Target, phosphoribosyl-ATP pyrophosphohydrolase from Alphaproteobacteria: MTRTLADLTALVATVSDMYEAETGVRRDDDWYALKMQEELGELIAEHLRLTGRGRRKNLSDSEIRDARSDEAADLLAFLLLYARRNGIDLDAALEQKWFSYLRPASESG

Starting nanobody, numbered sequentially along the chain: DVQLVESGGGLVQPGGSLRLSCAASGFTSDDTFHGWFRQAPGKEREFIGAINVRNDKTFYAVSEKGRFTISRDNSKNTLYLQMNSLRPEDTAVYYCAAMKFRPGSYSLYVYWGQGTLVTVSS

The predicted pose of the binder on its target:
């Protein structure tokens, strides 16, 4: 079964609530934005390692690709949480911004 | 040496109730959460809910719609899942889990039990 963005957001939100309960982290508005920037930076660091422009730290290509996948997941998770906190409907935003050009032209329009 | 043993599974008719138990033995003091998952034939393992072992706060997957209740008995180190209004689609292997977050991370380390089968059929 294919999970929707809403399904993923609900799952990620549950994990984030458990994390806050364990750690006491303060999840204010700025925190979500700062976490997105942090996770993007970590993703880019792994990209640089794979392309020979960063320190490899004795890691294999496979280990670096796994780390890159993990950082991509973290980045997506924080984008979903940011959107949820700010009332952003990501499906609607994509439709309006990216997909309106993909609809068939209407001859009768 | 950490062991999680589920019990209480079996055959139950639609609309019935069942209470699953999970006995923990060995060293589980580092775990922050104990919880339940299930896996129906041919499907991915699905989170049901968890309880924080330090303060008994509970967290449930949105899809449960209030039919399942997680509780714990501190004196016996036992986790329970009360399932009510059971339906054939609840047929699955139910797993007890102990979980903790890696420091500074949203990654969970999960220890699984062996599972107990629940079959809902007339």
């Amino acid at each position: 079964m294919t999970r929707t963005l809403a399904d993923l957001t609900a799952l990620v939100a549950t994990v984030s609530d458990m994390y806050e309960a364990e750690t006491g982290v303060r999840r204010d508005d700025d925190w979500y934005a700062l976490k997105m920037q942090e996770e993007l930076g970590e993703l880019i660091a792994e990209h640089l390692r794979l392309t020979g422009r960063g320190r490899r730290k004795n890691l294999s290509d496979s280990e670096i690709r796994d780390a890159r996948s993990d950082e991509a997941a973290d980045l997506l998770a924080f984008l979903l949480l940011y959107a949820r906190r700010n009332g952003i409907d990501l499906d609607a935003a994509l439709e309006q911004k990216w997909f309106s050009y993909l609809r068939p032209a209407s001859e009768s329009g | 040496d950490v062991q999680l043993v589920e019990s209480g599974g079996g055959l139950v008719q639609p609309g019935g109730s069942l209470r699953l138990s999970c006995a923990a033995s060995g060293f589980t003091s580092d775990d922050t959460f104990h919880g339940w998952f299930r896996q129906a034939p041919g499907k991915e393992r699905e989170f049901i809910g968890a309880i924080n072992v330090r303060n008994d706060k509970t967290f449930y997957a949105v899809s449960e719609k209030g039919r399942f209740t997680i509780s714990r008995d501190n004196s016996k180190n036992t986790l329970y899942l009360q399932m009510n209004s059971l339906r054939p689609e609840d047929t699955a292997v139910y797993y007890c889990a102990a979980m903790k977050f890696r420091p500074g991370s949203y990654s969970l380390y999960v220890y699984w039990g062996q599972g107990t089968l629940v079959t809902v059929s007339s």

All structures and binding outcomes below were predicted by a model, not measured.

## Step 1: F101L and Y106A

Both edits shrank aromatic residues in the binder's CDR3. Phe101 had rested against the target's Val15, Met18, Tyr19 and Glu22, and Tyr106 against the target's Tyr19 and Phe78. Predicted binding was much weaker, and the starting design remained the parent. The model could not place the variant reliably. Losing two rings probably stripped away hydrophobic packing, though the cost could not be divided between them.

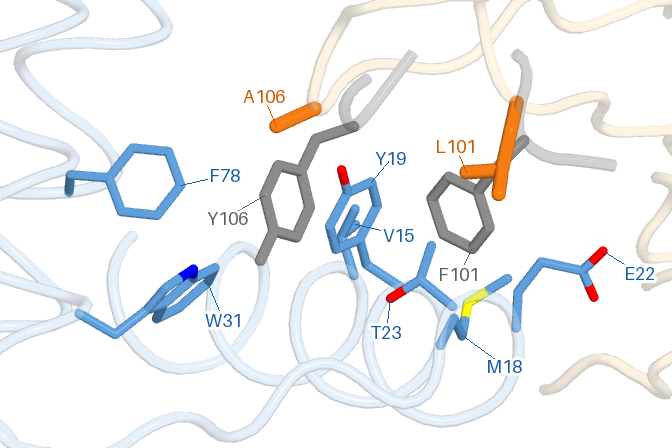
F101L and Y106A, with old side chains in gray, new ones in orange and target residues, including Met18, Tyr19 and Phe78, in blue. The close-ups each come from a single predicted structure, whose polar contacts are dashed; the text follows the consensus of the predictions, so the two can differ.

## Step 2: F101Y

This edit added a hydroxyl to the binder's Phe101, the ring lying against target Val15, Met18, Tyr19 and Glu22. It was predicted to weaken binding greatly and was dropped. No dependable binding pose emerged. The site may have had little room for an extra polar atom at the ring's tip.

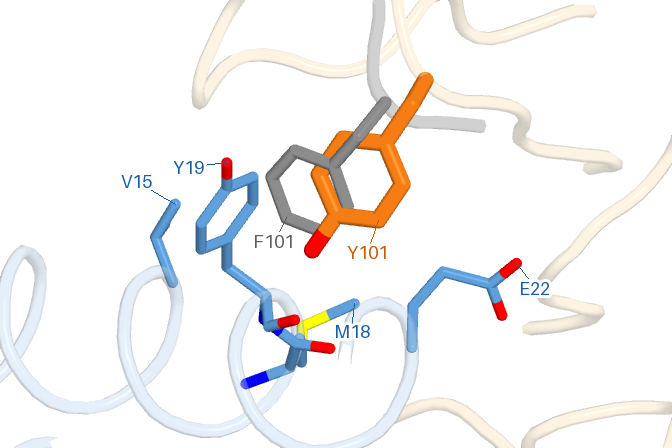
F101Y beside the target's Val15, Met18, Tyr19 and Glu22.

## Step 3: F33D and F101Q

Phe33 in CDR1, which touched target Met18 and Glu22, became aspartate, while Phe101 in CDR3, which covered the same stretch of helix, became glutamine. Predicted binding was far weaker, and neither edit was kept. The variant's position on the target was uncertain. Polar groups would cover a methionine poorly, and an aspartate could repel target Glu22, but the pair did not separate these effects.

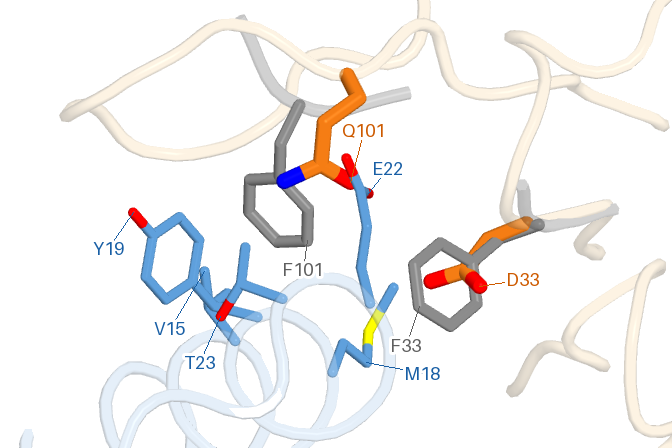
F33D and F101Q, overlaid on the parent's pose, near target Val15, Met18, Tyr19 and Glu22.

## Step 4: A50D

Ala50 in CDR2, which only grazed the target's Met18, was replaced with aspartate. The result was much weaker predicted binding, so the parent stood. The model found no convincing complex. A likely explanation was that a carboxylate would have to shed water beside a nonpolar side chain, which can be costly even where the old residue made little contact.

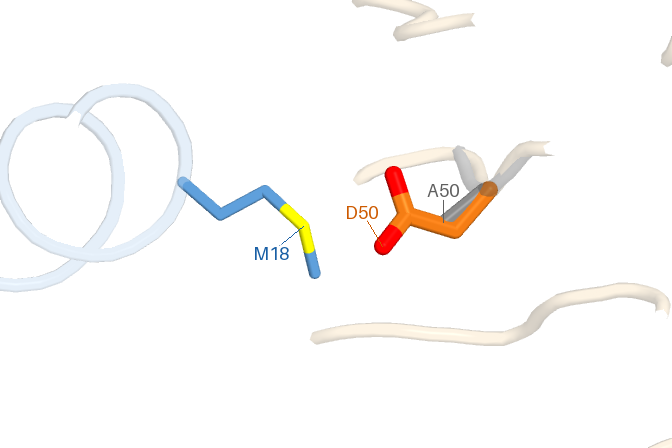
A50D, overlaid on the parent's pose, next to target Met18.

## Step 5: F101K

Lysine took the place of the binder's Phe101, against target Val15, Met18, Tyr19 and Glu22. The edit was predicted to weaken binding sharply and was discarded. No trustworthy pose was obtained. Lysine could in principle pair with the target's glutamate, but a flexible, charged chain was apparently no substitute for a flat, nonpolar ring.

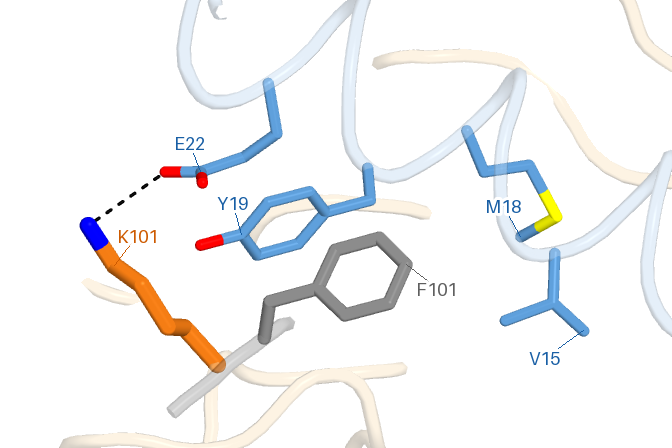
F101K with target Val15, Met18, Tyr19 and Glu22.

## Step 6: D31R

This edit reversed the charge of Asp31, a CDR1 residue with no consistent target contact. Predicted binding was stronger, and the variant became the parent. The new Arg31 made no lasting contact either, so contacts did not explain the gain. A positive charge may simply have suited a target helix carrying the acidic Asp17 and Glu22.

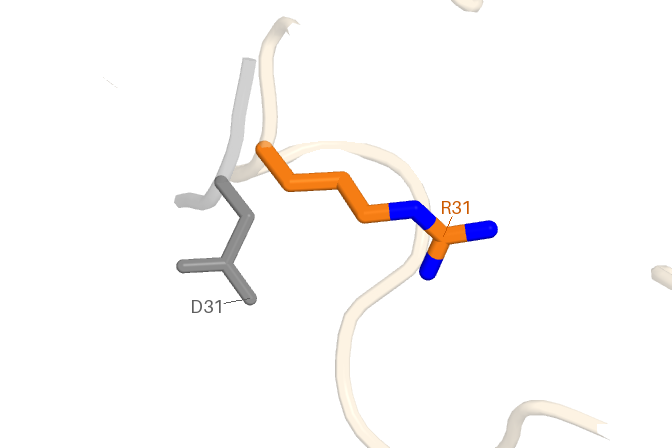
D31R, with no target residue near enough to be drawn.

## Step 7: K100L and F101W

In CDR3, Lys100, which brushed target Glu22, became leucine, and Phe101 became tryptophan. In this parent, Phe101 had its usual packing plus a hydrogen bond from its backbone to target Glu22. Together the edits were predicted to weaken binding severely, and both were dropped. The model could not settle on a pose. The larger ring may have overfilled the site, although losing the lysine could also have mattered.

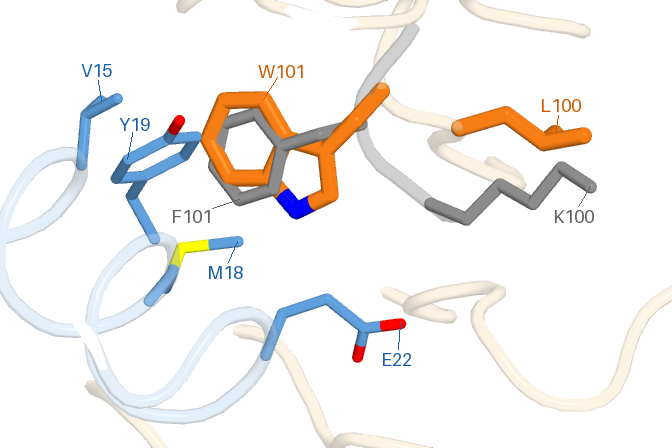
K100L and F101W near target Val15, Met18, Tyr19 and Glu22.

## Step 8: F59Y and Y106F

Phe59 in CDR2, lying against target Asp17 and Met18, gained a hydroxyl. Tyr106 in CDR3 lost one; in this parent it touched target Tyr19, Lys35 and Phe78 and hydrogen-bonded to the lysine. Predicted binding was about the same, and the parent was retained.

Binder Tyr59 kept the old contacts and also reached target Thr14. Binder Phe106 lost target Lys35, held Tyr19 and Phe78, and added Trp31. The hydrogen bond seemed dispensable while a ring remained, unless one edit had offset the other.

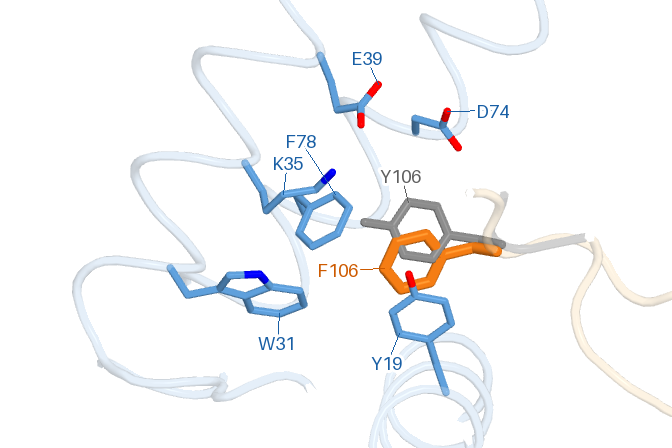
Y106F among target residues including Tyr19, Trp31, Lys35 and Phe78.

## Step 9: T32K and Y106L

Thr32 in CDR1, which touched and hydrogen-bonded to target Glu22, became lysine. Binder Tyr106, against target Tyr19, Lys35 and Phe78, became leucine. Predicted binding was weaker, and the edits were not carried forward.

Binder Lys32 still touched target Glu22 but formed no hydrogen bond or salt bridge. Binder Leu106 met target Ser16, Tyr19 and Phe78 but not Lys35, and binder Ala50 settled against target Met18. The lost hydrogen bonds, the lost ring or both could have accounted for the decline.

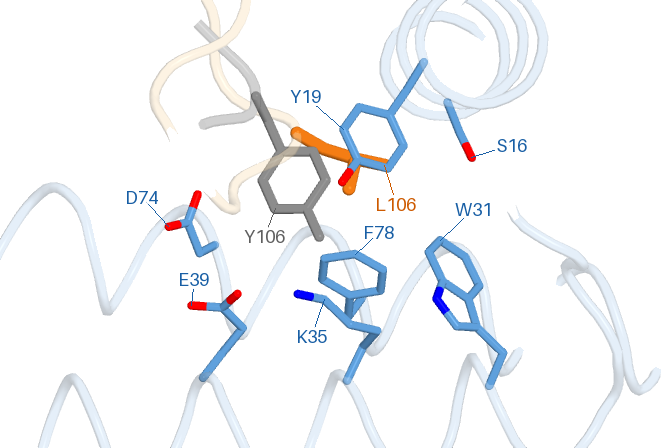
Y106L with target residues including Ser16, Tyr19, Lys35 and Phe78.

## Step 10: K100R

Arginine replaced Lys100 in CDR3, which made only glancing contact with target Glu22. Predicted binding was essentially unchanged, and the parent stayed. The arginine engaged the glutamate just as lightly, suggesting that the shape of the positive group mattered little there.

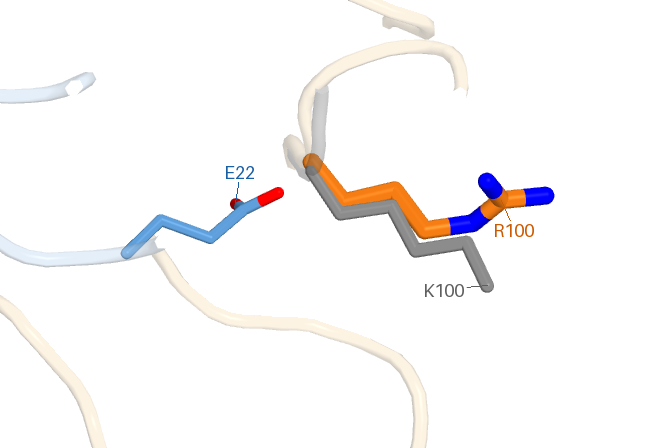
K100R beside target Glu22.

## Step 11: Y106Q

The binder's Tyr106, with its packing against target Tyr19, Lys35 and Phe78 and its hydrogen bond to Lys35, was changed to glutamine. This was predicted to weaken binding and was not kept. Gln106 still reached the target's Tyr19 and Phe78 but lost Lys35. Since the Phe106 variant had also lost that contact without a net penalty, the likelier cause was that an amide packed less well than a ring between aromatic neighbors.

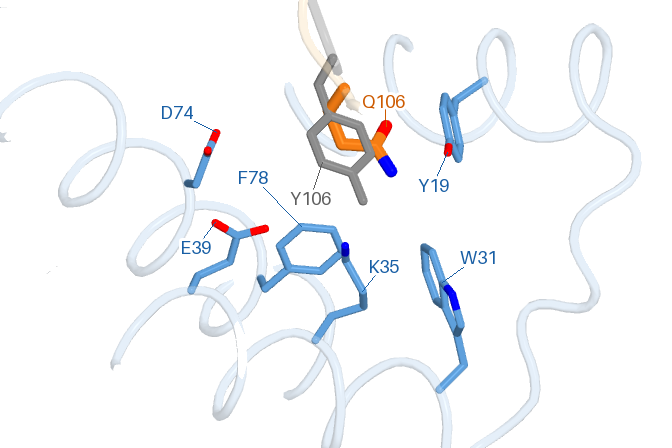
Y106Q near target Tyr19, Trp31, Lys35 and Phe78.

## Step 12: F101V

Valine was substituted for binder Phe101, which spanned target Val15, Met18, Tyr19 and Glu22. Predicted binding became far weaker, leaving the parent in place. The variant had no reliable docking position. Hydrophobicity alone appeared insufficient, perhaps because a short, branched chain could not reach across the surface the ring had covered.

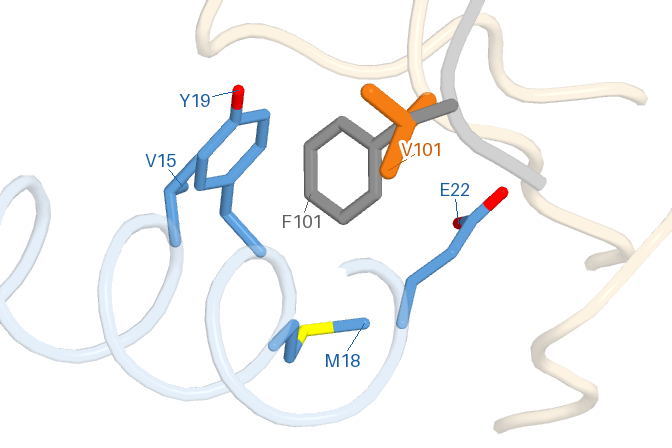
F101V alongside target Val15, Met18, Tyr19 and Glu22.

## Step 13: T28I and N52W

Thr28 in CDR1, which had no stable target contact, became isoleucine. Asn52 in CDR2, which skimmed target Ala21, became tryptophan. The pair was predicted to strengthen binding and gave the new parent.

Binder Ile28 still made no steady contact, whereas Trp52 lay against target Ala21 and Glu22. Contacts around that glutamate also shifted: binder Arg31 now packed against it, formed a salt bridge and hydrogen-bonded to its backbone, while binder Thr32 let go and Phe101 lost its backbone hydrogen bond. A broad ring covering the small alanine was a plausible source of the gain, along with the engaged arginine, but neither edit was tested alone.

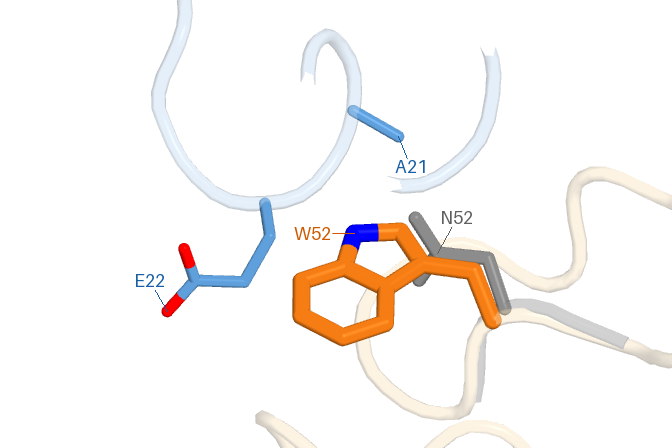
N52W next to target Ala21 and Glu22.

## Step 14: F101Y

Tyrosine was tried at binder position 101 in the new parent, where phenylalanine still contacted target Val15, Met18, Tyr19 and Glu22. Predicted binding was again much weaker, and the edit was rejected.

This time the contacts could be read. Binder Tyr101 hydrogen-bonded to the backbone of target Val15 and Tyr19 and kept the other packing, but no longer packed against Val15. Binder Arg31 also lost its packing against target Glu22. The new hydrogen bonds probably did not repay the cost of burying a hydroxyl and disturbing a close fit.

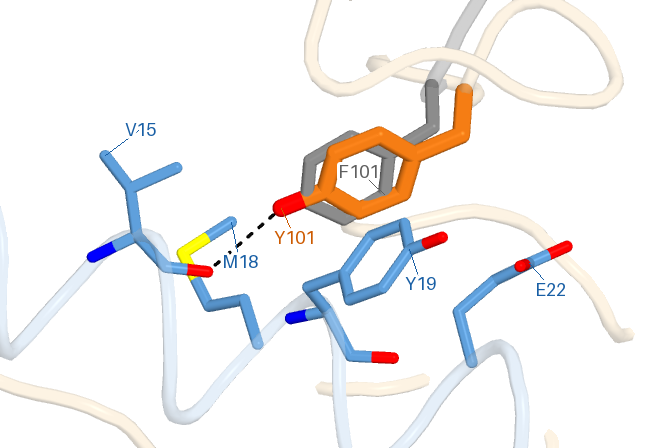
F101Y amid target Val15, Met18, Tyr19 and Glu22.

## Step 15: R31S and D56G

Serine replaced Arg31 in CDR1, which held target Glu22 through packing, a salt bridge and a hydrogen bond to its backbone. Glycine replaced Asp56 in CDR2, which had no persistent target contact. Predicted binding held roughly level, so the parent was kept.

Neither new residue made steady contact, though binder Leu108 now packed against target Met18. The salt bridge thus appeared nonessential. Removing a positive and a negative residue together preserved the net charge, which may have cushioned its loss.

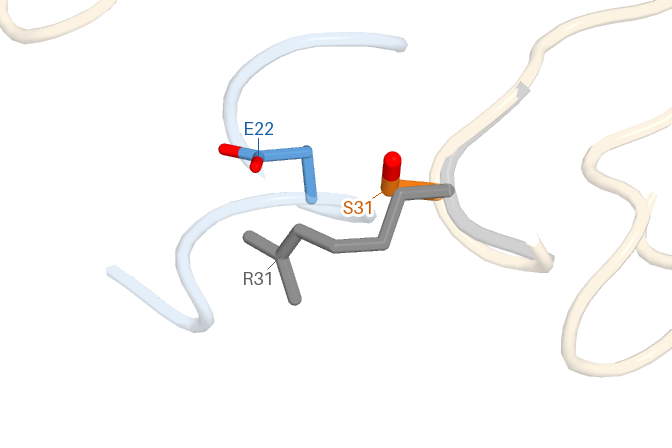
R31S with target Glu22.

## Step 16: W52Y and L108F

Trp52 in CDR2, against target Ala21 and Glu22, became tyrosine. Leu108 in CDR3, which in the parent scarcely reached target Met18, became phenylalanine. Predicted binding was stronger, and both edits were kept. Binder Tyr52 preserved the tryptophan's contacts, while Phe108 packed against target Met18. Fuller enclosure of the methionine was a reasonable explanation, though a better fit of the smaller ring at position 52 could also have contributed.

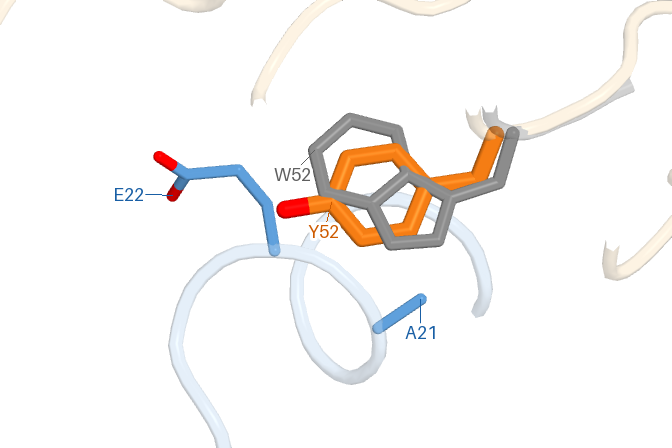
W52Y beside target Ala21 and Glu22.

## The resulting design

The step 16 variant ranked best overall. It carried T28I, D31R, N52Y and L108F, and its predicted binding was much stronger than that of the start, with a confidently modelled interface.

Final sequence: DVQLVESGGGLVQPGGSLRLSCAASGFISDRTFHGWFRQAPGKEREFIGAIYVRNDKTFYAVSEKGRFTISRDNSKNTLYLQMNSLRPEDTAVYYCAAMKFRPGSYSFYVYWGQGTLVTVSS

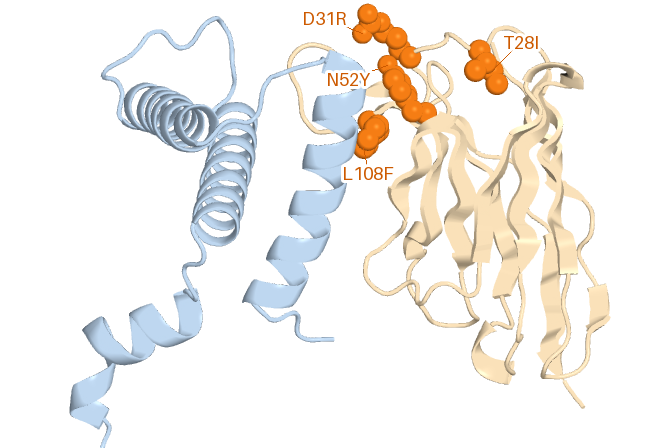
The whole final complex, with the target in pale blue, the binder in pale orange and side chains that differ from the start as orange spheres.

## What the predictions favored

The predictions favored aromatic side chains gathered around the target helix bearing Val15, Met18, Tyr19, Ala21 and Glu22. Binder position 101 was the most demanding of those explored: every variant without phenylalanine there had far weaker predicted binding, even with tyrosine. Binder Phe33, Phe59 and Phe108 joined it around target Met18, and a ring at binder position 52 covered target Ala21 and Glu22, although these positions were only edited in pairs. Binder position 106 did best with tyrosine or phenylalanine against target Tyr19 and Phe78.

Individual polar contacts seemed less decisive. Arginine was preferred to aspartate at binder position 31, but serine was tolerated alongside D56G, and lysine and arginine served about equally at position 100. The changes to avoid were any replacement of binder Phe101, a nonaromatic residue at position 106, and a negative charge facing target Met18, as at binder position 50 and possibly 33.